# Nanobody variants against a cyanophycin synthase-like domain

The target is a bacterial cyanophycin synthase-like N-terminal domain-containing protein.

Target sequence: MPAKPTDHLPIIFSNPLFTLQIKQNHSDTSIKMVMLTNHLNTKTLPNTTKVLNNNLPKIYSHKCFNYLNAPFQREVKKTEIGHLFEHILLEYLSDLKKDPDEKFILEGKTKWDWQTDNVGIFHIKLNIGFSDEVIVYSALEKAISLLKIILKTNSKKAQILQKPQTLTS

Starting nanobody, numbered sequentially along the chain: EVQLLESGGGEVQPGGSLRLSCAASGFTFSSSSMSWYRQAPGKQREWVSVINIFGNTRYAESVKGRFTISRDNAKNTLYLQMSSLRAEDTAVYYCAKINEDDGDDAEYWGQGTLVTVKP

A model of the two together, with the target as the first chain:
Amino acid sequence: MPAKPTDHLPIIFSNPLFTLQIKQNHSDTSIKMVMLTNHLNTKTLPNTTKVLNNNLPKIYSHKCFNYLNAPFQREVKKTEIGHLFEHILLEYLSDLKKDPDEKFILEGKTKWDWQTDNVGIFHIKLNIGFSDEVIVYSALEKAISLLKIILKTNSKKAQILQKPQTLTS
Amino acid sequence: EVQLLESGGGEVQPGGSLRLSCAASGFTFSSSSMSWYRQAPGKQREWVSVINIFGNTRYAESVKGRFTISRDNAKNTLYLQMSSLRAEDTAVYYCAKINEDDGDDAEYWGQGTLVTVKP
């Protein structure tokens, strides 16, 4: 039976903080990320470095195509969420695709243009396709989980104290 | 003081439509994500839809394609357009203000408006 080698059906991951639409061909993965939170940049996310230090310490040495190849360490406290997600995903992919016989260089690029898209939409492209599909989805699962932790700023206990008691007028 | 006042509920036949409104006051409406929840008799409250400050939306699978959330920041009002209504949609519908700093949890609720879909 003929496969669709250049066109896979998109897969959607959805949670209360963001959604991802994933499309792959044999060489690339394209991700449309739509933010549902107000946090579009790590400037408002104080837990970012603590979470990254504990989980993905090698992320800081990544080169940022979006920032003239500067090390990610320079940008981590002031970068857009789509760009952060790209680097998190690249680091998990690098960790999962450890094959010393491969000369594959894993790369990603994130673009956004909020004059043509709604604010909070990011387009991420990775140079990895469906020959590594299992690895890509394993990395996505890990990256989604980590980003959800970063996006939660302060404290489950403060939420308990904010139970509405004055909703009548 | 945060106030959320839902309206527009009522009785409707299966396949019918209703538009719910939620008038908001006591906070900067345009800076808050807003959500609809519902609670059917004898059931736990369930999430229906969310709209953030940028207009990006998400829907529960059970209502996708039938319900449309929207907001009018000039009127401080949240809307839920419901169409193709079913008996399962019978519930009290609640407007909610979302606390983005605490990870998308509802922090304030309205009193609710009853929607009844009758045979």

All structures here are computed, and every effect on binding is a prediction drawn from them rather than a measurement.

## The end of CDR2 and the acidic residues of CDR3

The first variant carries R58W in CDR2. In the starting design, which serves as the template, R58 hydrogen-bonds to the backbone of target N15 and lies against target N15, P16, T19 and L36. The substitution is predicted to be strongly deleterious, and the template stays as it is. The variant has no reliable binding pose. A plausible reading is that a broad, rigid indole cannot fit where the flexible arginine chain does.

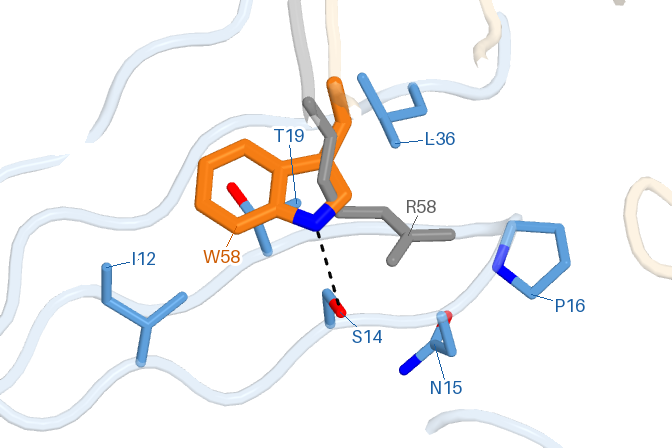
R58W beside target S14, N15, P16, T19 and L36, with the old side chain in gray, the new one in orange and target residues in blue. Each close-up shows one of several predicted models, with close polar atoms joined by dashes; some don't hold up in repeat predictions, and the text doesn't count them.

E107Y puts an aromatic ring in place of a CDR3 glutamate that has no lasting contact with the target. Computed binding goes down sharply, so E107 stays. The nanobody can no longer be placed with confidence, and the contacts do not explain why.

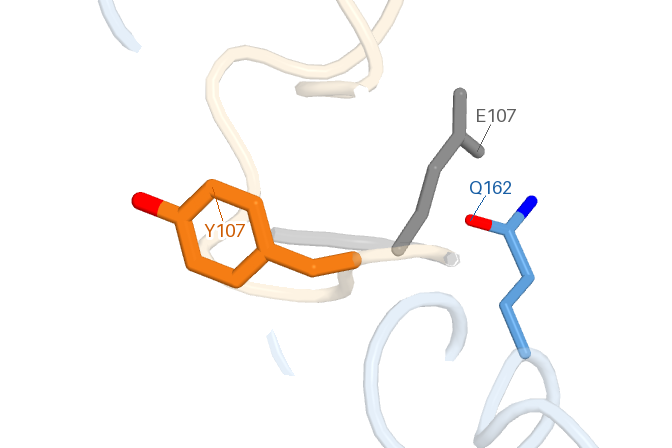
E107Y overlaid on the template's pose, with target Q162.

D102T removes another CDR3 charge, from an aspartate that only grazes target T153, N154 and S155. The predicted effect is strongly negative, and the substitution is dropped. No dependable pose emerges. Threonine branches close to the backbone and may restrict the shape of the loop, though such faint contacts give little evidence of a cause.

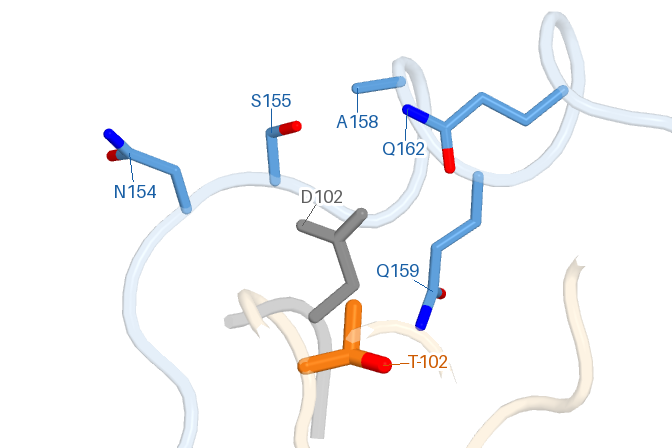
D102T superimposed on the template's pose, near target N154, S155, A158, Q159 and Q162.

E100N shortens and neutralizes a CDR3 side chain that brushes target N38 and H39. This variant is predicted to bind far worse, leaving the template unchanged. Its position on the target is uncertain. The reach or charge of glutamate may matter beside this target loop more than its light contact suggests.

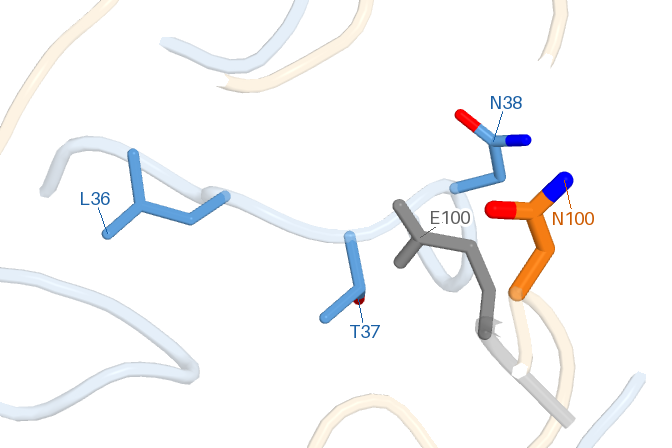
E100N with target L36, T37 and N38.

## CDR2 and CDR1 along target residues 34 to 38

The next variant combines I53S and R58H, both in CDR2. I53 rests against target N38, while R58 spans target N15, P16, T19 and L36. The pair is computed to be favorable and becomes the new template.

S53 hydrogen-bonds to target N38 through both its backbone and its side chain. H58 hydrogen-bonds to target S14 and sits against target S14, T19 and L36. Elsewhere, binder V50 gains contact with target L36, and binder E100 forms a hydrogen bond to target N38. Binder N52 loses its bond to the backbone of target L36, and binder D104 its contact with target L17. A small hydroxyl group plausibly suits the amide of target N38 better than a hydrocarbon does, and histidine takes less room than arginine. Because the substitutions arrive together, neither can take the credit alone.

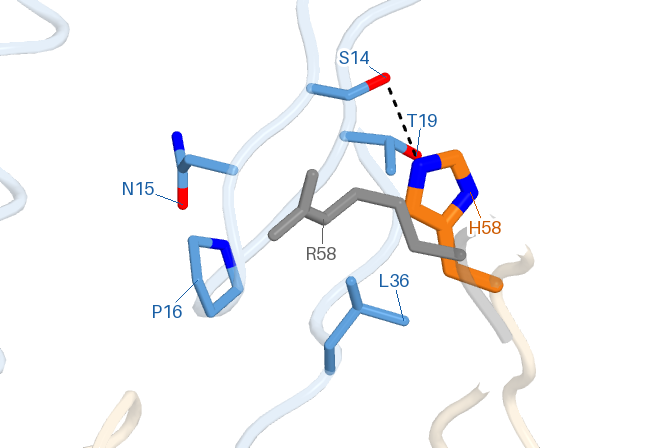
R58H with target S14, N15, P16, T19 and L36.

N56V in CDR2 is paired with G103S in CDR3. N56 lies against target V34 and hydrogen-bonds to target N118 and to the backbones of target M35 and V119. G103 only skims target P16, L17 and T37. Computed binding goes down steeply, and neither substitution is kept. The variant lacks a trustworthy pose. Valine is the likelier cause, since its side chain cannot make the hydrogen bonds with which asparagine links separate stretches of the target, but this variant does not isolate it.

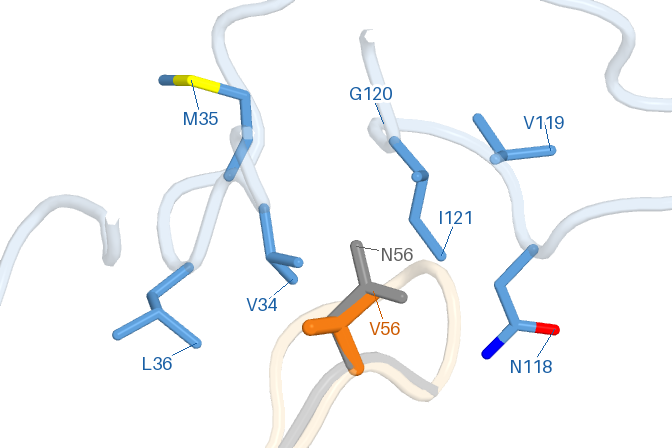
N56V laid over the template's pose, among target V34, M35, L36, N118 and V119.

S53N changes the CDR2 serine that hydrogen-bonds to target N38. It is predicted to be highly deleterious, so the template keeps serine. There is no reliable pose from which to read new contacts. Asparagine can also form hydrogen bonds, which suggests that polarity alone is insufficient here and that the length and geometry of the polar group matter.

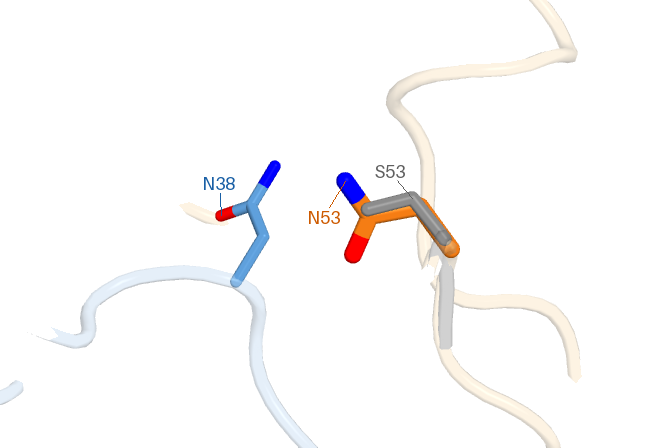
S53N next to target N38.

In CDR1, S33V replaces another serine that hydrogen-bonds to target N38. Computed binding goes up by a large margin, and this variant becomes the template. V33 sits against target T37, and binder E100 gains a hydrogen bond to the backbone of target N38. Valine probably fills a small space beside the threonine, while other binder residues still offer polar partners to target N38. Giving up a hydrogen bond can pay when close nonpolar contact replaces it.

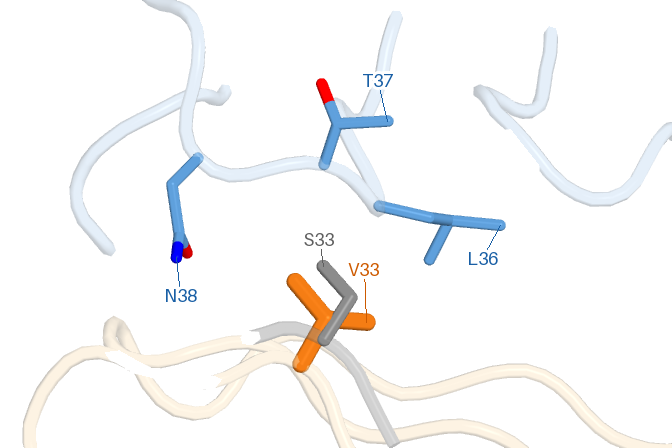
S33V with target L36, T37 and N38.

## CDR2 and CDR3 against the target loops

H58G removes the CDR2 side chain that hydrogen-bonds to target S14 and contacts target S14, T19 and L36. The predicted effect is positive, and G58 joins V33 and S53 in the template.

Glycine itself makes only faint contact with target L36. However, framework residue W47 of the binder now lies against target N15 and P16, and binder V33 extends its contact to target N38. Binder E100 loses its bond to the backbone of target N38, and binder D101 loses its hydrogen bonds to target T153 and N154. Clearing position 58 may let the target loop settle against W47, a fit that appears to outweigh the lost bonds.

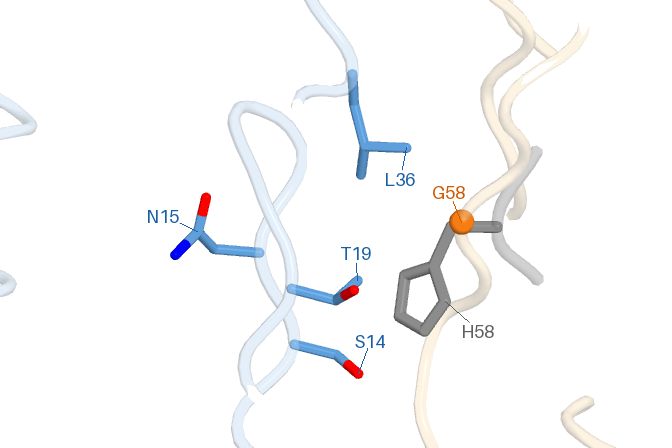
H58G with target S14, N15, T19 and L36.

D101S and D102G together remove neighboring charges from CDR3. In the template, D101 grazes target N154 and S155, and D102 grazes target L151, K152 and S155. The pair is predicted to be neutral and is not carried forward. S101 rests against target S155, G102 stays in marginal contact with target L151 and K152, and binder K64 loses a hydrogen bond to target S14. Neither aspartate seems essential in this template. The earlier D102T result may therefore reflect the shape of threonine, or the different template, more than the loss of charge.

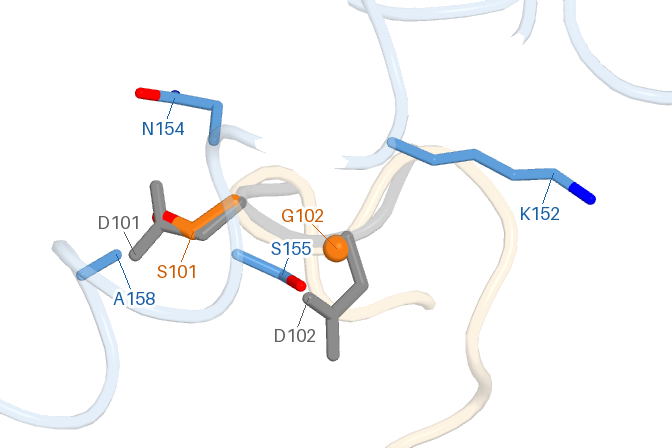
D101S and D102G near target K152, N154, S155 and A158.

F54R introduces a charge in CDR2, where phenylalanine nestles against target N38, L40 and V119. The substitution is computed to be very unfavorable, and F54 remains. R54 contacts the same residues and even adds a hydrogen bond to the backbone of target N38. The problem is probably chemical: leucine and valine offer a nonpolar surface that suits a phenyl ring but does little to repay a charged group for shedding its water.

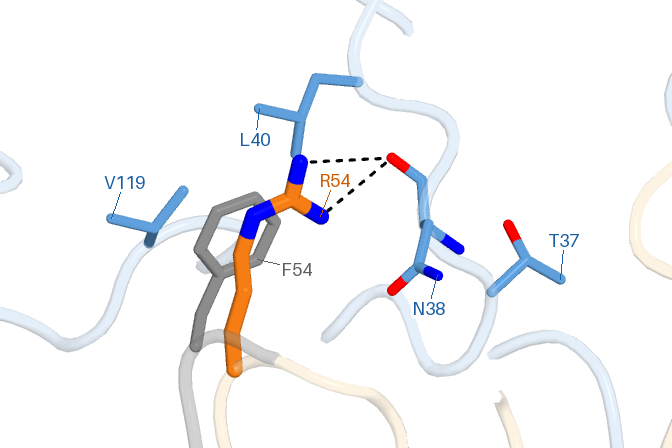
F54R with target T37, N38, L40 and V119.

G58N puts a side chain back at the CDR2 position where glycine scarcely reaches target L36. The variant is predicted to bind worse, so glycine is retained. N58 hydrogen-bonds to target S14 and the backbone of target N15, and it contacts target T19 and L36. The pose shifts, however, so that binder W47 leaves target N15 and binder K64 loses its bond to target S14. As with the other residues tried at 58, the local contacts of a side chain seem to be worth less than the space it occupies.

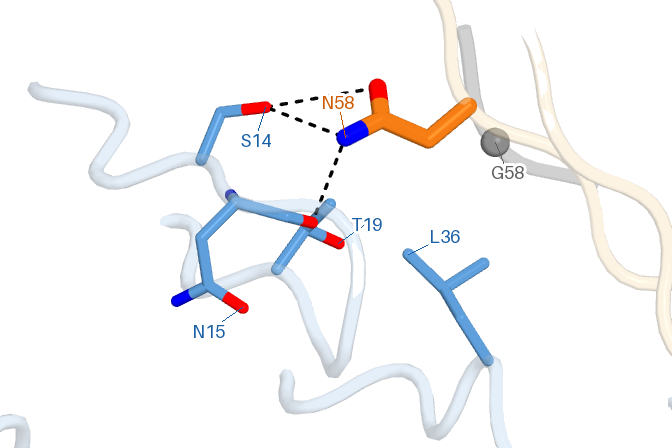
G58N with target S14, N15, T19 and L36.

## The CDRs around target M35, T37 and H39

N56Y in CDR2 is combined with E100Y in CDR3. N56 still contacts target V34 and hydrogen-bonds to target M35, N118 and V119. E100 hydrogen-bonds to target N38 and, through its own backbone, to target H39. The predicted effect is large and negative, and the template is unchanged. No convincing pose is found. Either tyrosine could disrupt a polar network built around a smaller side chain, and their effects cannot be separated.

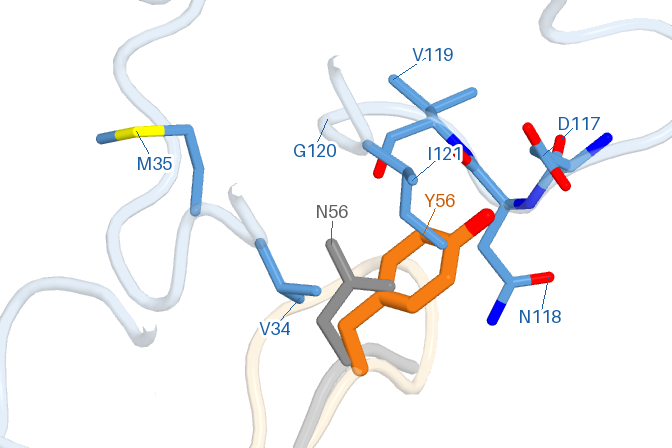
N56Y overlaid on the template's pose, with target V34, M35, D117, N118 and V119.

G103S now appears alone, at a CDR3 glycine that lightly touches target L17, T37 and L151. Computed binding is essentially unchanged, and the template keeps glycine. S103 makes no persistent contact with the target, so its hydroxyl seems to add little and cost little. This points to N56V as the damaging half of the earlier pair, although the template has changed since then.

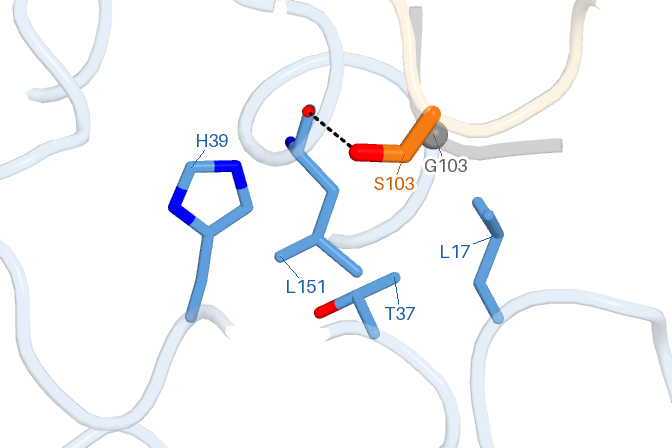
G103S with target L17, T37, H39 and L151.

V33Y in CDR1 and N52F in CDR2 each introduce an aromatic ring. V33 lies against target T37 and N38, while N52 contacts target L36 and hydrogen-bonds to the backbones of target M35 and T37. This variant is predicted to bind much worse and is set aside. It has no well-defined pose. The rings may crowd this closely fitted stretch, and phenylalanine cannot reproduce the hydrogen bonds of an amide, but the share due to each substitution is unknown.

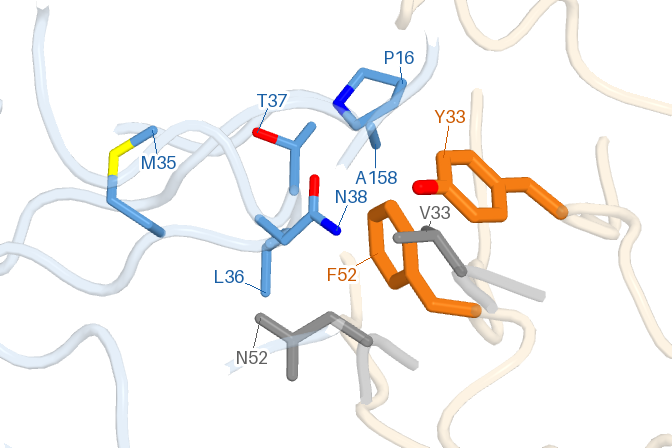
N52F and V33Y with target M35, L36, T37 and N38.

## The whole interface

The best design of the series carries S33V, I53S and R58G relative to the start. It is predicted to bind far better than the starting nanobody, and its interface is modeled with confidence.

Final sequence: EVQLLESGGGEVQPGGSLRLSCAASGFTFSSSVMSWYRQAPGKQREWVSVINSFGNTGYAESVKGRFTISRDNAKNTLYLQMSSLRAEDTAVYYCAKINEDDGDDAEYWGQGTLVTVKP

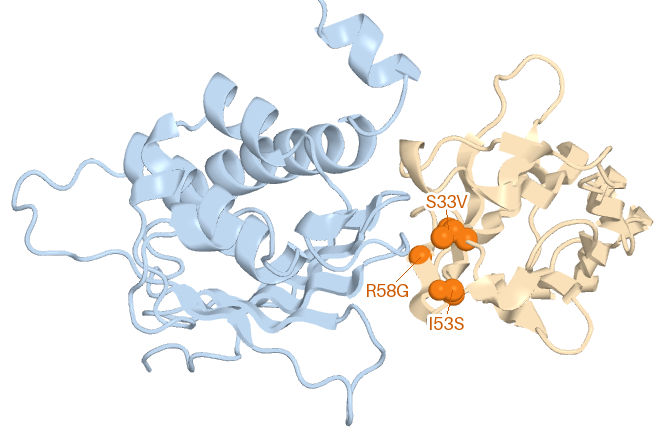
The final complex, with the target in pale blue, the binder in pale orange and the side chains that differ from the start as orange spheres.

The predictions favor a binder that follows target residues V34 to L40 closely and surrounds target N38 with hydrogen-bonding partners: the backbone of S31, a small hydroxyl side chain at 53 and glutamate at 100. Asparagines at binder positions 52 and 56 bond to the target backbone, with N56 bridging target M35 to target N118 and V119. Nonpolar contact comes from a compact valine at 33 against target T37, V50 against target L36, and phenylalanine at 54 against target L40 and V119.

Glycine is the favored residue at binder position 58, probably because it lets framework W47 meet target N15 and P16. In the final model, binder K64 also bonds to target S14, and binder D104 and D105 form salt bridges with target K152 and K157, respectively, although no variant tests these positions.

The predictions disfavor a side chain at 58, especially a bulky one, as well as arginine at 54 and asparagine at 53 or 100. Replacing N56 or placing rings at 33 and 52 also looks costly, on the evidence of paired substitutions only. CDR3 positions 101 to 103 accept the serines and glycine tried there without predicted gain, while D102T and E107Y caution that a residue with little target contact is not necessarily free to change.